# Nanobody design notebook: head-tail joining protein

The target is the head-tail joining protein from Nitrospirillum, shown here as a sequence that may be only one domain of it; the binder is a nanobody, and residues are numbered sequentially along each chain.

Target sequence: MPDVFDVALDALYADPNMACDGVYTPDGGAPVAVRVVWAQPDRDFSSSNGGGVTARATIARIRTSELPAAARGAALVVDGVPYQVDKPTQPGKRRREWHLELSPL

Starting nanobody, the first baseline: QVQLQESGGGLVQPGGSLRLSCAASGSTVRIYAIGWYRQVPGKERELVATILDIGEKFFADSARGRFTISRGNAKNTVYLQMNNLKPEDTAVYYCWSLIREGSWKVTWGQGTQVTVSS

Computed backbone of the complex, before any changes:
């Protein structure tokens, strides 16, 4: 049964202005094509003086429907740029998305 | 232990074309992606194009519609065809590859100069 939140979420990922193409490759596994939404940068209004000390992590959002499992150590190529997955989390009670903290490769 | 060798750079007039080549050698390690970055001195490297071993291709907005990327038959050579070149395309073009050797690694070539000038 489609949920109104799932419909809205799928619309976000279908929007070419909001989402981009990626390929997730688990350590030792087969690549998986995914749609990626970049999490917005931290908008802390004092952040210009934060000096990059708590520099905003690069976070990719991917729907659980496309990626049932995610793990540290996978590669993620987004719009042709390679990253390593440092920390996967599933925020919120609905667990509809992975948030993948990335470091550039 | 993968080595990348670029070729095909040079001087070209605006509106002209160049074809860059990137040949990978030195290992049987699987190459998951090969692509091109470019760098103008004093600026950060900028993605140009990427091709994945599964065939998917990516282009920067500045390259889309003017550049194409392809693999040779043996998949150890990648070509960047650059058409309708503009002075803004002047840069050192670096080939890069994504490999898995215990960990994920990006290997870079030495770079080839592309100069677009009258």
């Amino acid at each position: 049964m489609p949920d109104v939140f799932d419909v809205a979420l799928d619309a976000l990922y279908a929007d070419p202005n909001m989402a981009c193409d990626g390929v997730y490759t688990p350590d030792g596994g087969a690549p998986v094509a995914v749609r990626v939404v970049w999490a917005q940068p931290d908008r802390d209004f004092s952040s210009s003086n934060g000096g990059g000390v708590t520099a905003r992590a690069t976070i990719a959002r991917i729907r659980t429907s496309e990626l049932p499992a995610a793990a540290r150590g996978a590669a993620l190529v987004v719009d042709g740029v390679p990253y390593q997955v440092d920390k996967p989390t599933q925020p919120g009670k609905r667990r509809r998305e992975w948030h993948l903290e990335l470091s550039p490769l | 232990q993968v080595q990348l060798q670029e070729s095909g750079g040079g001087l070209v007039q605006p509106g002209g074309s160049l074809r860059l080549s990137c040949a990978a050698s030195g290992s049987t390690v699987r190459i998951y992606a090969i692509g091109w970055y470019r760098q103008v001195p004093g600026k950060e490297r900028e993605l140009v194009a990427t091709i994945l071993d599964i065939g998917e291709k990516f282009f920067a907005d500045s390259a889309r519609g003017r550049f194409t990327i392809s693999r040779g038959n043996a998949k150890n050579t990648v070509y960047l065809q650059m058409n309708n070149l503009k002075p803004e395309d002047t840069a050192v073009y670096y080939c890069w590859s994504l490999i898995r050797e215990g960990s994920w690694k990006v290997t870079w070539g030495q770079g080839t100069q592309v100069t677009v000038s009258s």

Structures and outcomes alike are computed, not measured: each effect on binding is a call derived from how a structure prediction model scored the modelled interface.

## 1. Y32R

This design makes one substitution in CDR1, Y32R. It is less likely to bind than the baseline, by the model, so the starting sequence stays in place.

In the baseline, the binder's Y32 rests its aromatic ring against the target's T25. R32 makes no lasting contact with the target, although the binder's R100 now also packs against D27, the target residue it already pairs with by charge. Losing the ring's contact with T25 probably costs more than a second positive charge returns here.

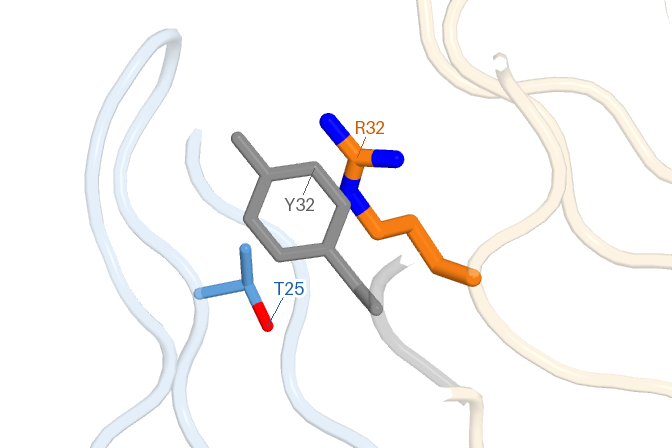
Close-up of Y32R beside target residue T25, with the old side chain in gray, the new one in orange and the target in blue. These views use one predicted model apiece and draw its polar contacts as dashes; the description keeps to bonds found in a majority of the models.

## 2. F58W + V106A

Two substitutions are made together: F58W in CDR2 and V106A in CDR3. The pair is predicted to strongly destabilize the complex, and the baseline is unchanged.

In the baseline, F58 packs against the target's D21, D79 and G80, while V106 touches L105 at the target's C-terminal end. The model does not settle on a placement for the new design, so its contacts cannot be read. One possible reason is size: tryptophan may be too bulky where phenylalanine fits, and alanine too small to replace valine. The two effects cannot be separated.

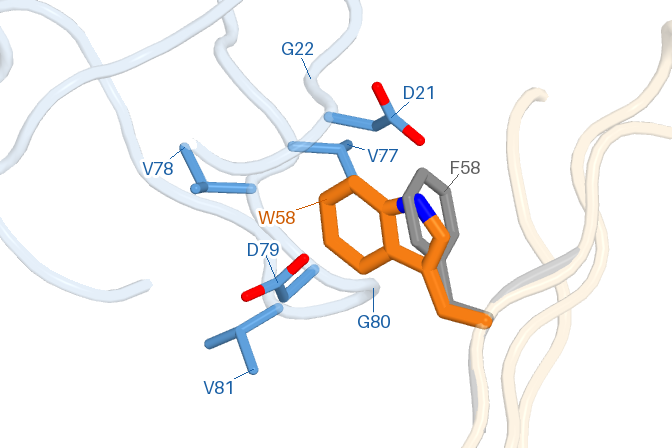
Close-up of F58W laid onto the earlier design's pose, near target residues D21, D79 and G80.

## 3. R30G + L52I + F58N + L98Y

Four substitutions are combined: R30G in CDR1, L52I and F58N in CDR2, and L98Y in CDR3. Together they are computed to be highly unfavorable, and none is carried forward.

The baseline's L52 packs on the target's V23 and V77, F58 on D21, D79 and G80, and L98 on P82; R30 makes only slight contact with P31. Again the model gives no dependable placement to compare. F58N stands out chemically, since it swaps a large nonpolar ring for a small polar group, but the blame cannot be assigned to any one change.

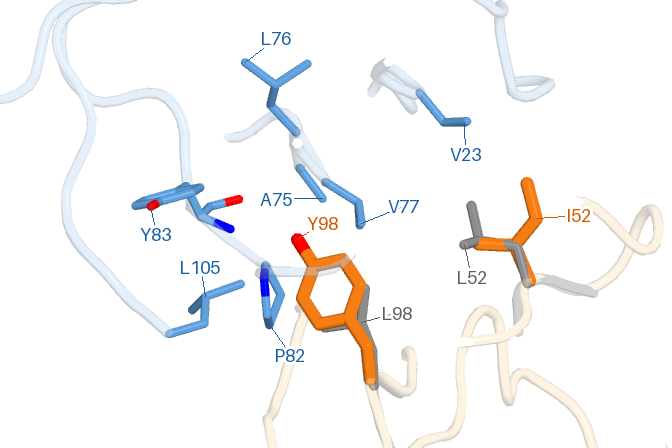
Close-up of L98Y and L52I laid onto the earlier design's pose, near target residues V23, V77 and P82.

## 4. L52E

A single CDR2 substitution, L52E, puts an acid where the baseline has a leucine. The design is more likely to bind, by the model, and becomes the new baseline, carrying E52.

Both L52 and E52 pack against the target's V23 and V77. Around them, the binder's R30 and Y32 gain contact with P31 and I54 gains A33, while F58 gives up D21. The added contacts near P31 and A33 may help explain the gain; nothing in the direct contacts shows a role for the new negative charge.

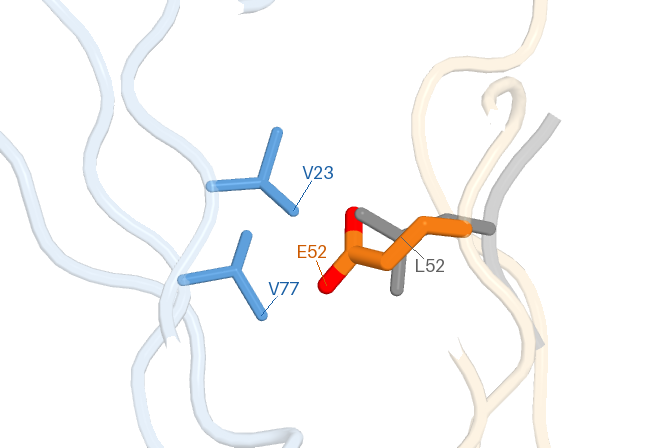
Close-up of L52E beside target residues V23 and V77.

## 5. E52N + W96L + R100K + W104F

This design joins E52N in CDR2 to three CDR3 substitutions, W96L, R100K and W104F. The combination is predicted to destabilize the complex by a wide margin, so E52 and the other three baseline residues remain.

N52 keeps only a light touch on the target's V23, and L96 loses the packing that W96 had on P82. K100 preserves the salt bridge with D27. F104 still packs on T25, A74 and A75, but gives up Q84, L105 and the hydrogen bond that W104's side chain made to the backbone of G73. The binder's T50 also loses its hydrogen bond to the backbone of G80. Smaller side chains at several positions probably weaken the packing, though no single culprit can be named.

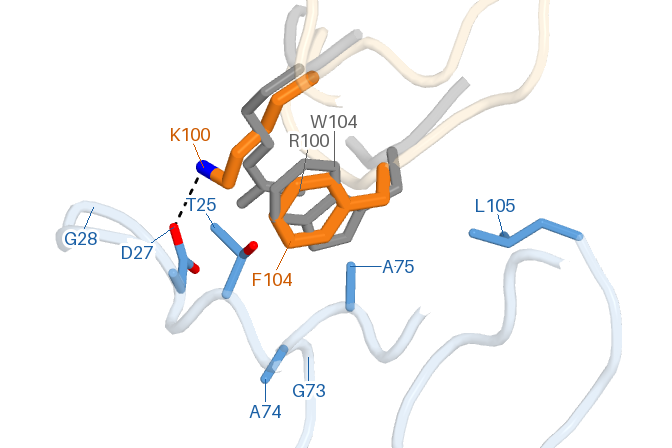
Close-up of W104F and R100K near target residues T25, D27, G73, A74 and A75.

## 6. E52F + R100N

Here E52F in CDR2 is paired with R100N in CDR3. The result is far less likely to bind, by the model, and the baseline keeps E52 and R100.

F52 packs on the target's V23 and V77, just as E52 did. N100 replaces the salt bridge to D27 with a hydrogen bond to the same residue. Elsewhere, I54 loses A33 and L98 loses P82, while the binder's E56 no longer sits close to the like-charged D21. A bulky ring at 52 may disturb its neighbors, but the contacts do not account for so large a drop.

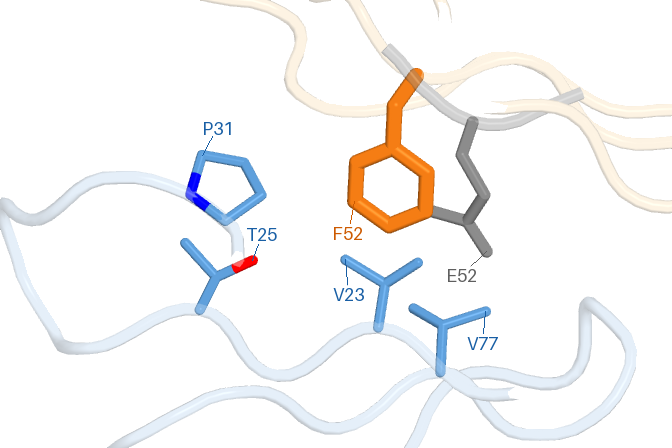
Close-up of E52F near target residues V23, T25, P31 and V77.

## 7. E56H + F58K

Two CDR2 substitutions come together, E56H and F58K. They are computed to be strongly unfavorable as a pair, and neither is kept.

E56 lies near the target's D21, a like charge, and packs on V23; H56 only brushes V23 and A33. K58 forms salt bridges with D21 and D79, yet it loses the packing F58 had on G80. The binder's L47 also leaves G80, and T50 loses its hydrogen bond to that residue's backbone. The new charge pairs apparently do not make up for the lost nonpolar ring at 58, although H56 may share the cost.

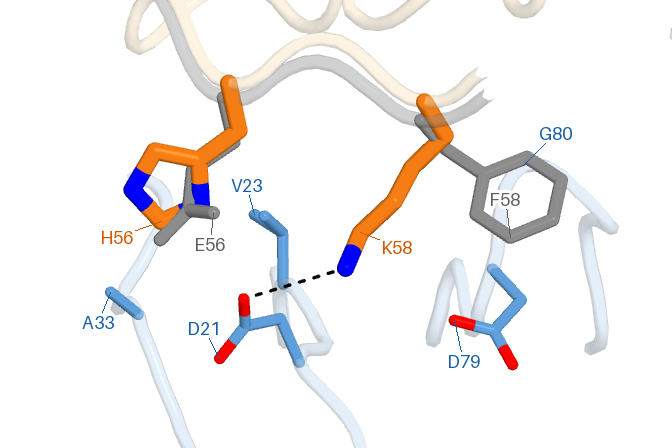
Close-up of F58K and E56H near target residues D21, V23, D79 and G80.

## 8. S103R + W104F

Two neighboring CDR3 residues change, S103R and W104F. This design is predicted to stabilize the complex relative to the baseline, and both substitutions are carried forward.

Neither S103 nor R103 holds a steady contact with the target. F104 keeps the packing on T25, A74 and A75 but surrenders W104's contacts with Q84 and L105 and its hydrogen bond to the backbone of G73. The binder's Y32 and L98 also lose P31 and P82 respectively. On contacts alone this looks like a loss, so they do not explain the improvement, and the two substitutions cannot be credited separately.

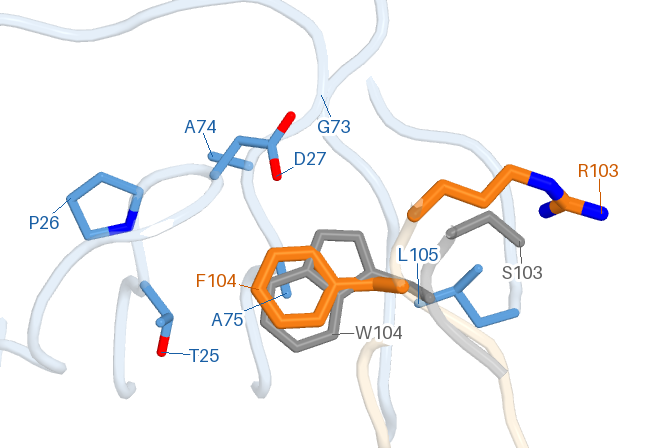
Close-up of W104F and S103R near target residues T25, G73, A74, A75 and L105.

## 9. Y32V + F58T + G102P + K105R

Four substitutions are tried at once: Y32V in CDR1, F58T in CDR2, and G102P and K105R in CDR3. The model rates the design far less likely to bind, and the baseline holds.

V32 barely reaches the target's T25, where Y32 packed firmly. T58 still packs on D79 and G80, P102 stays at the edge of D27, and R105 loses a slight contact with L105. The binder's R100 trades its salt bridge with D27 for hydrogen bonds to the backbones of P26 and G29. Replacing two aromatic rings with small side chains plausibly hurts, but the four changes remain entangled.

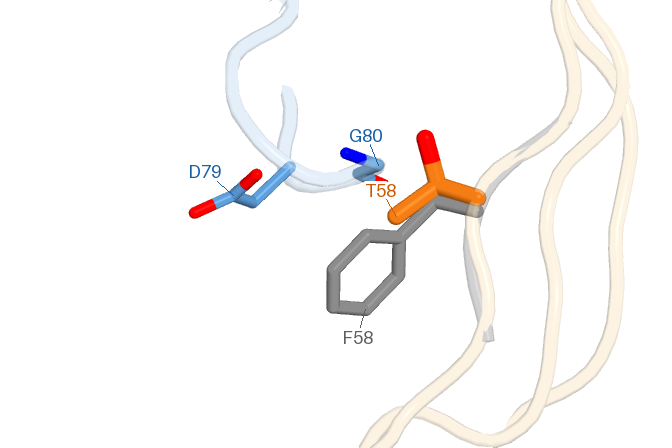
Close-up of F58T beside target residues D79 and G80.

## 10. E52L + E56I + R100N + V106L

The next design combines E52L and E56I in CDR2 with R100N and V106L in CDR3. It is computed to be favorable, and all four become part of the new baseline; position 52 thus returns to its original leucine.

L52 packs on the target's V23 but no longer on V77. I56 brushes V23 and A33, in place of an acid close to D21. N100 exchanges the salt bridge with D27 for a hydrogen bond, and L106 maintains V106's packing on P82 and L105. Nearby, L47 gains V81, and F58 gains D21 and V77, while R30 and I54 lose some contacts. Removing E56's like charge from beside D21 may contribute, but the gain belongs to the set.

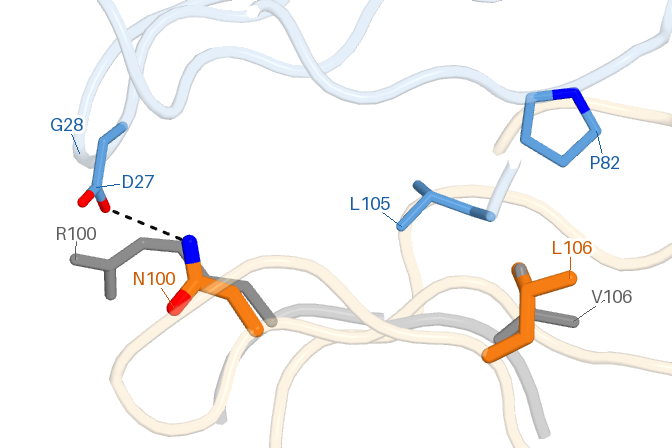
Close-up of V106L and R100N near target residues D27, P82 and L105.

## 11. L52D

One CDR2 substitution, L52D, is tested alone. It is predicted to destabilize the complex, and L52 stays.

D52 retains only a faint contact with the target's V23, against which L52 packs. I54 picks up V23, but L47 loses V81 and F58 loses D21 and V77. Aspartate is short and charged, probably a poor match for a valine. The longer E52 did pack on V23 and V77 in an earlier background, so an acid is not excluded in every context.

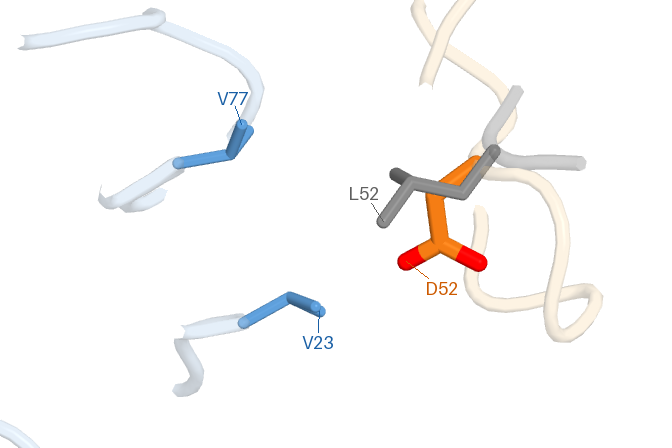
Close-up of L52D beside target residues V23 and V77.

## 12. F104H

This design changes one CDR3 residue, F104H. By the model, it is far less likely to bind, and F104 is retained.

F104 packs its ring on the target's T25, A74 and A75. With histidine the model reaches no trustworthy placement, so there are no replacement contacts to interpret. Histidine is also aromatic, but it is more polar, which probably suits the two alanines less well.

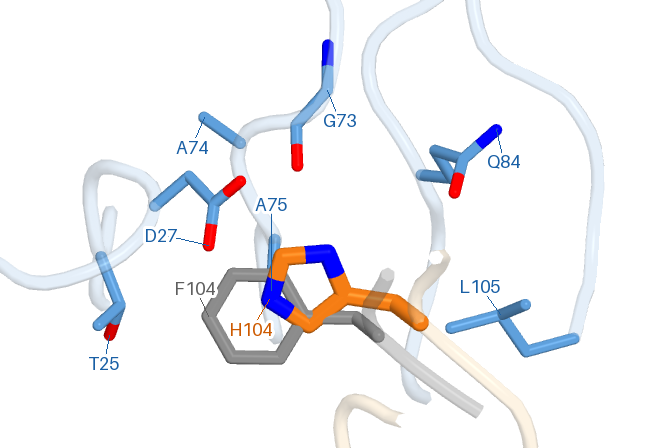
Close-up of F104H near target residues T25, A74 and A75.

## 13. L52I

A single substitution, L52I, swaps one branched nonpolar side chain for another in CDR2. It is computed to be neutral, and the baseline keeps leucine.

L52 packs on the target's V23; I52 packs on both V23 and V77. The additional contact brings no clear predicted benefit. The similar size and nonpolar character of the two residues probably explain why they are interchangeable here.

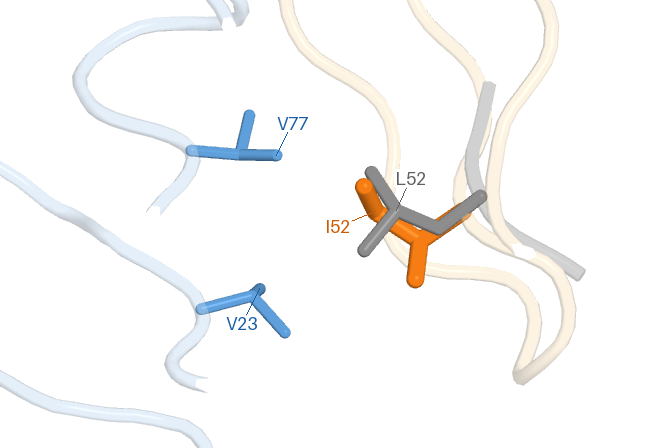
Close-up of L52I beside target residues V23 and V77.

## 14. F104V

Position 104 in CDR3 changes again, this time by F104V alone. The substitution is predicted to be severely destabilizing, and it is not adopted.

The baseline's F104 covers the target's T25, A74 and A75. The model cannot place the valine design reliably, so its interface remains unknown. Valine is nonpolar but much smaller and has no ring, which suggests that greasiness alone is not enough at this position.

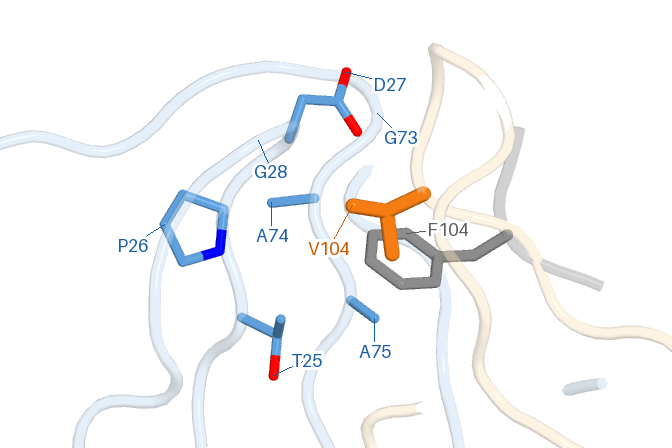
Close-up of F104V near target residues T25, G73, A74 and A75.

## 15. F58Y + N100R + R103S + F104W

Four substitutions are made: F58Y in CDR2, with N100R, R103S and F104W in CDR3. The design is less likely to bind than the baseline, by the model, and all four are set aside.

R100 restores the salt bridge with the target's D27. W104 regains Q84, L105 and a side-chain hydrogen bond to the backbone of G73, and L98 recovers P82. Against this, Y58 keeps D79 and G80 but loses D21 and V77, L47 loses V81, and S103 lacks even R103's slight touch on Q84. The added hydroxyl at 58 may disfavor the nonpolar contact, but the combination prevents a firm assignment.

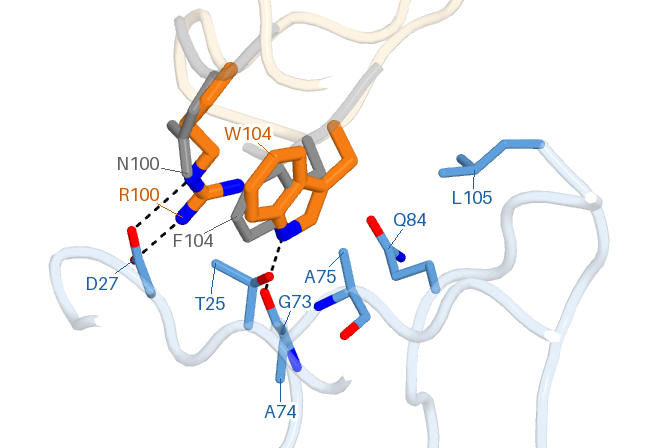
Close-up of F104W and N100R near target residues T25, D27, G73, A74, A75 and L105.

## 16. R30F

The substitution here is R30F in CDR1. It makes essentially no difference to predicted binding, and R30 remains.

R30 only grazes the target's P31, and F30 has no steady contact with the target at all. With so little interaction to lose, the neutral result is unsurprising.

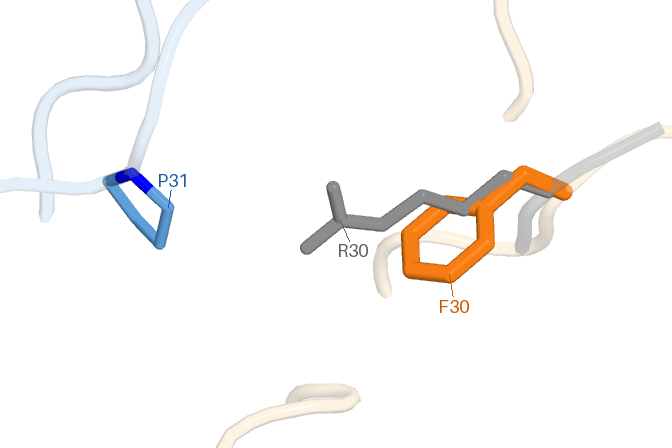
Close-up of R30F beside target residue P31.

## The final design

The best design is the baseline set by design 10. Relative to the start it carries E56I, R100N, S103R, W104F and V106L, and it is computed to be far more likely to bind.

Final nanobody: QVQLQESGGGLVQPGGSLRLSCAASGSTVRIYAIGWYRQVPGKERELVATILDIGIKFFADSARGRFTISRGNAKNTVYLQMNNLKPEDTAVYYCWSLINEGRFKLTWGQGTQVTVSS

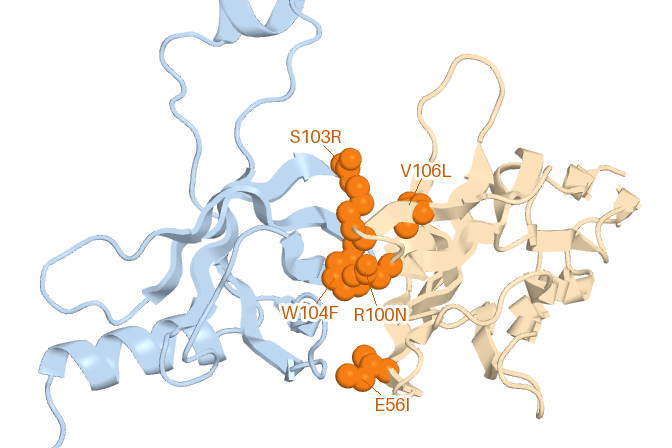
The whole final complex, with the target in pale blue, the binder in pale orange and the side chains that differ from the start as orange spheres.

## What this target wants from a binder

The predictions favor a mostly nonpolar binding surface with a few polar anchors. The clearest requirement is at binder position 104, facing the target's T25, A74 and A75: phenylalanine serves well, while histidine and valine each fail badly on their own. Tryptophan also supports a modelled interface, but its extra contacts do not guarantee a better prediction.

At 52, facing V23, leucine and isoleucine are equivalent in the final background. Glutamate helped in the starting one; the shorter aspartate is best avoided. Y32 is worth keeping against T25, since arginine alone was unfavorable.

F58 should probably stay phenylalanine, beside D21, V77, D79 and G80. Every replacement there fared worse, though always alongside other changes. Leucine at 106 suits P82 and L105 within the winning combination, and W96 covers P82 as well. L47 and T50, both meeting G80, were never varied, so keeping them is a cautious choice rather than a tested one.

Near the acidic D21 and D27, charge needs restraint. Isoleucine at 56 and asparagine at 100 both belong to the best combination, so a salt bridge to D27 does not appear essential. The predictions caution against trading nonpolar packing for charge, and against judging a design by its number of contacts.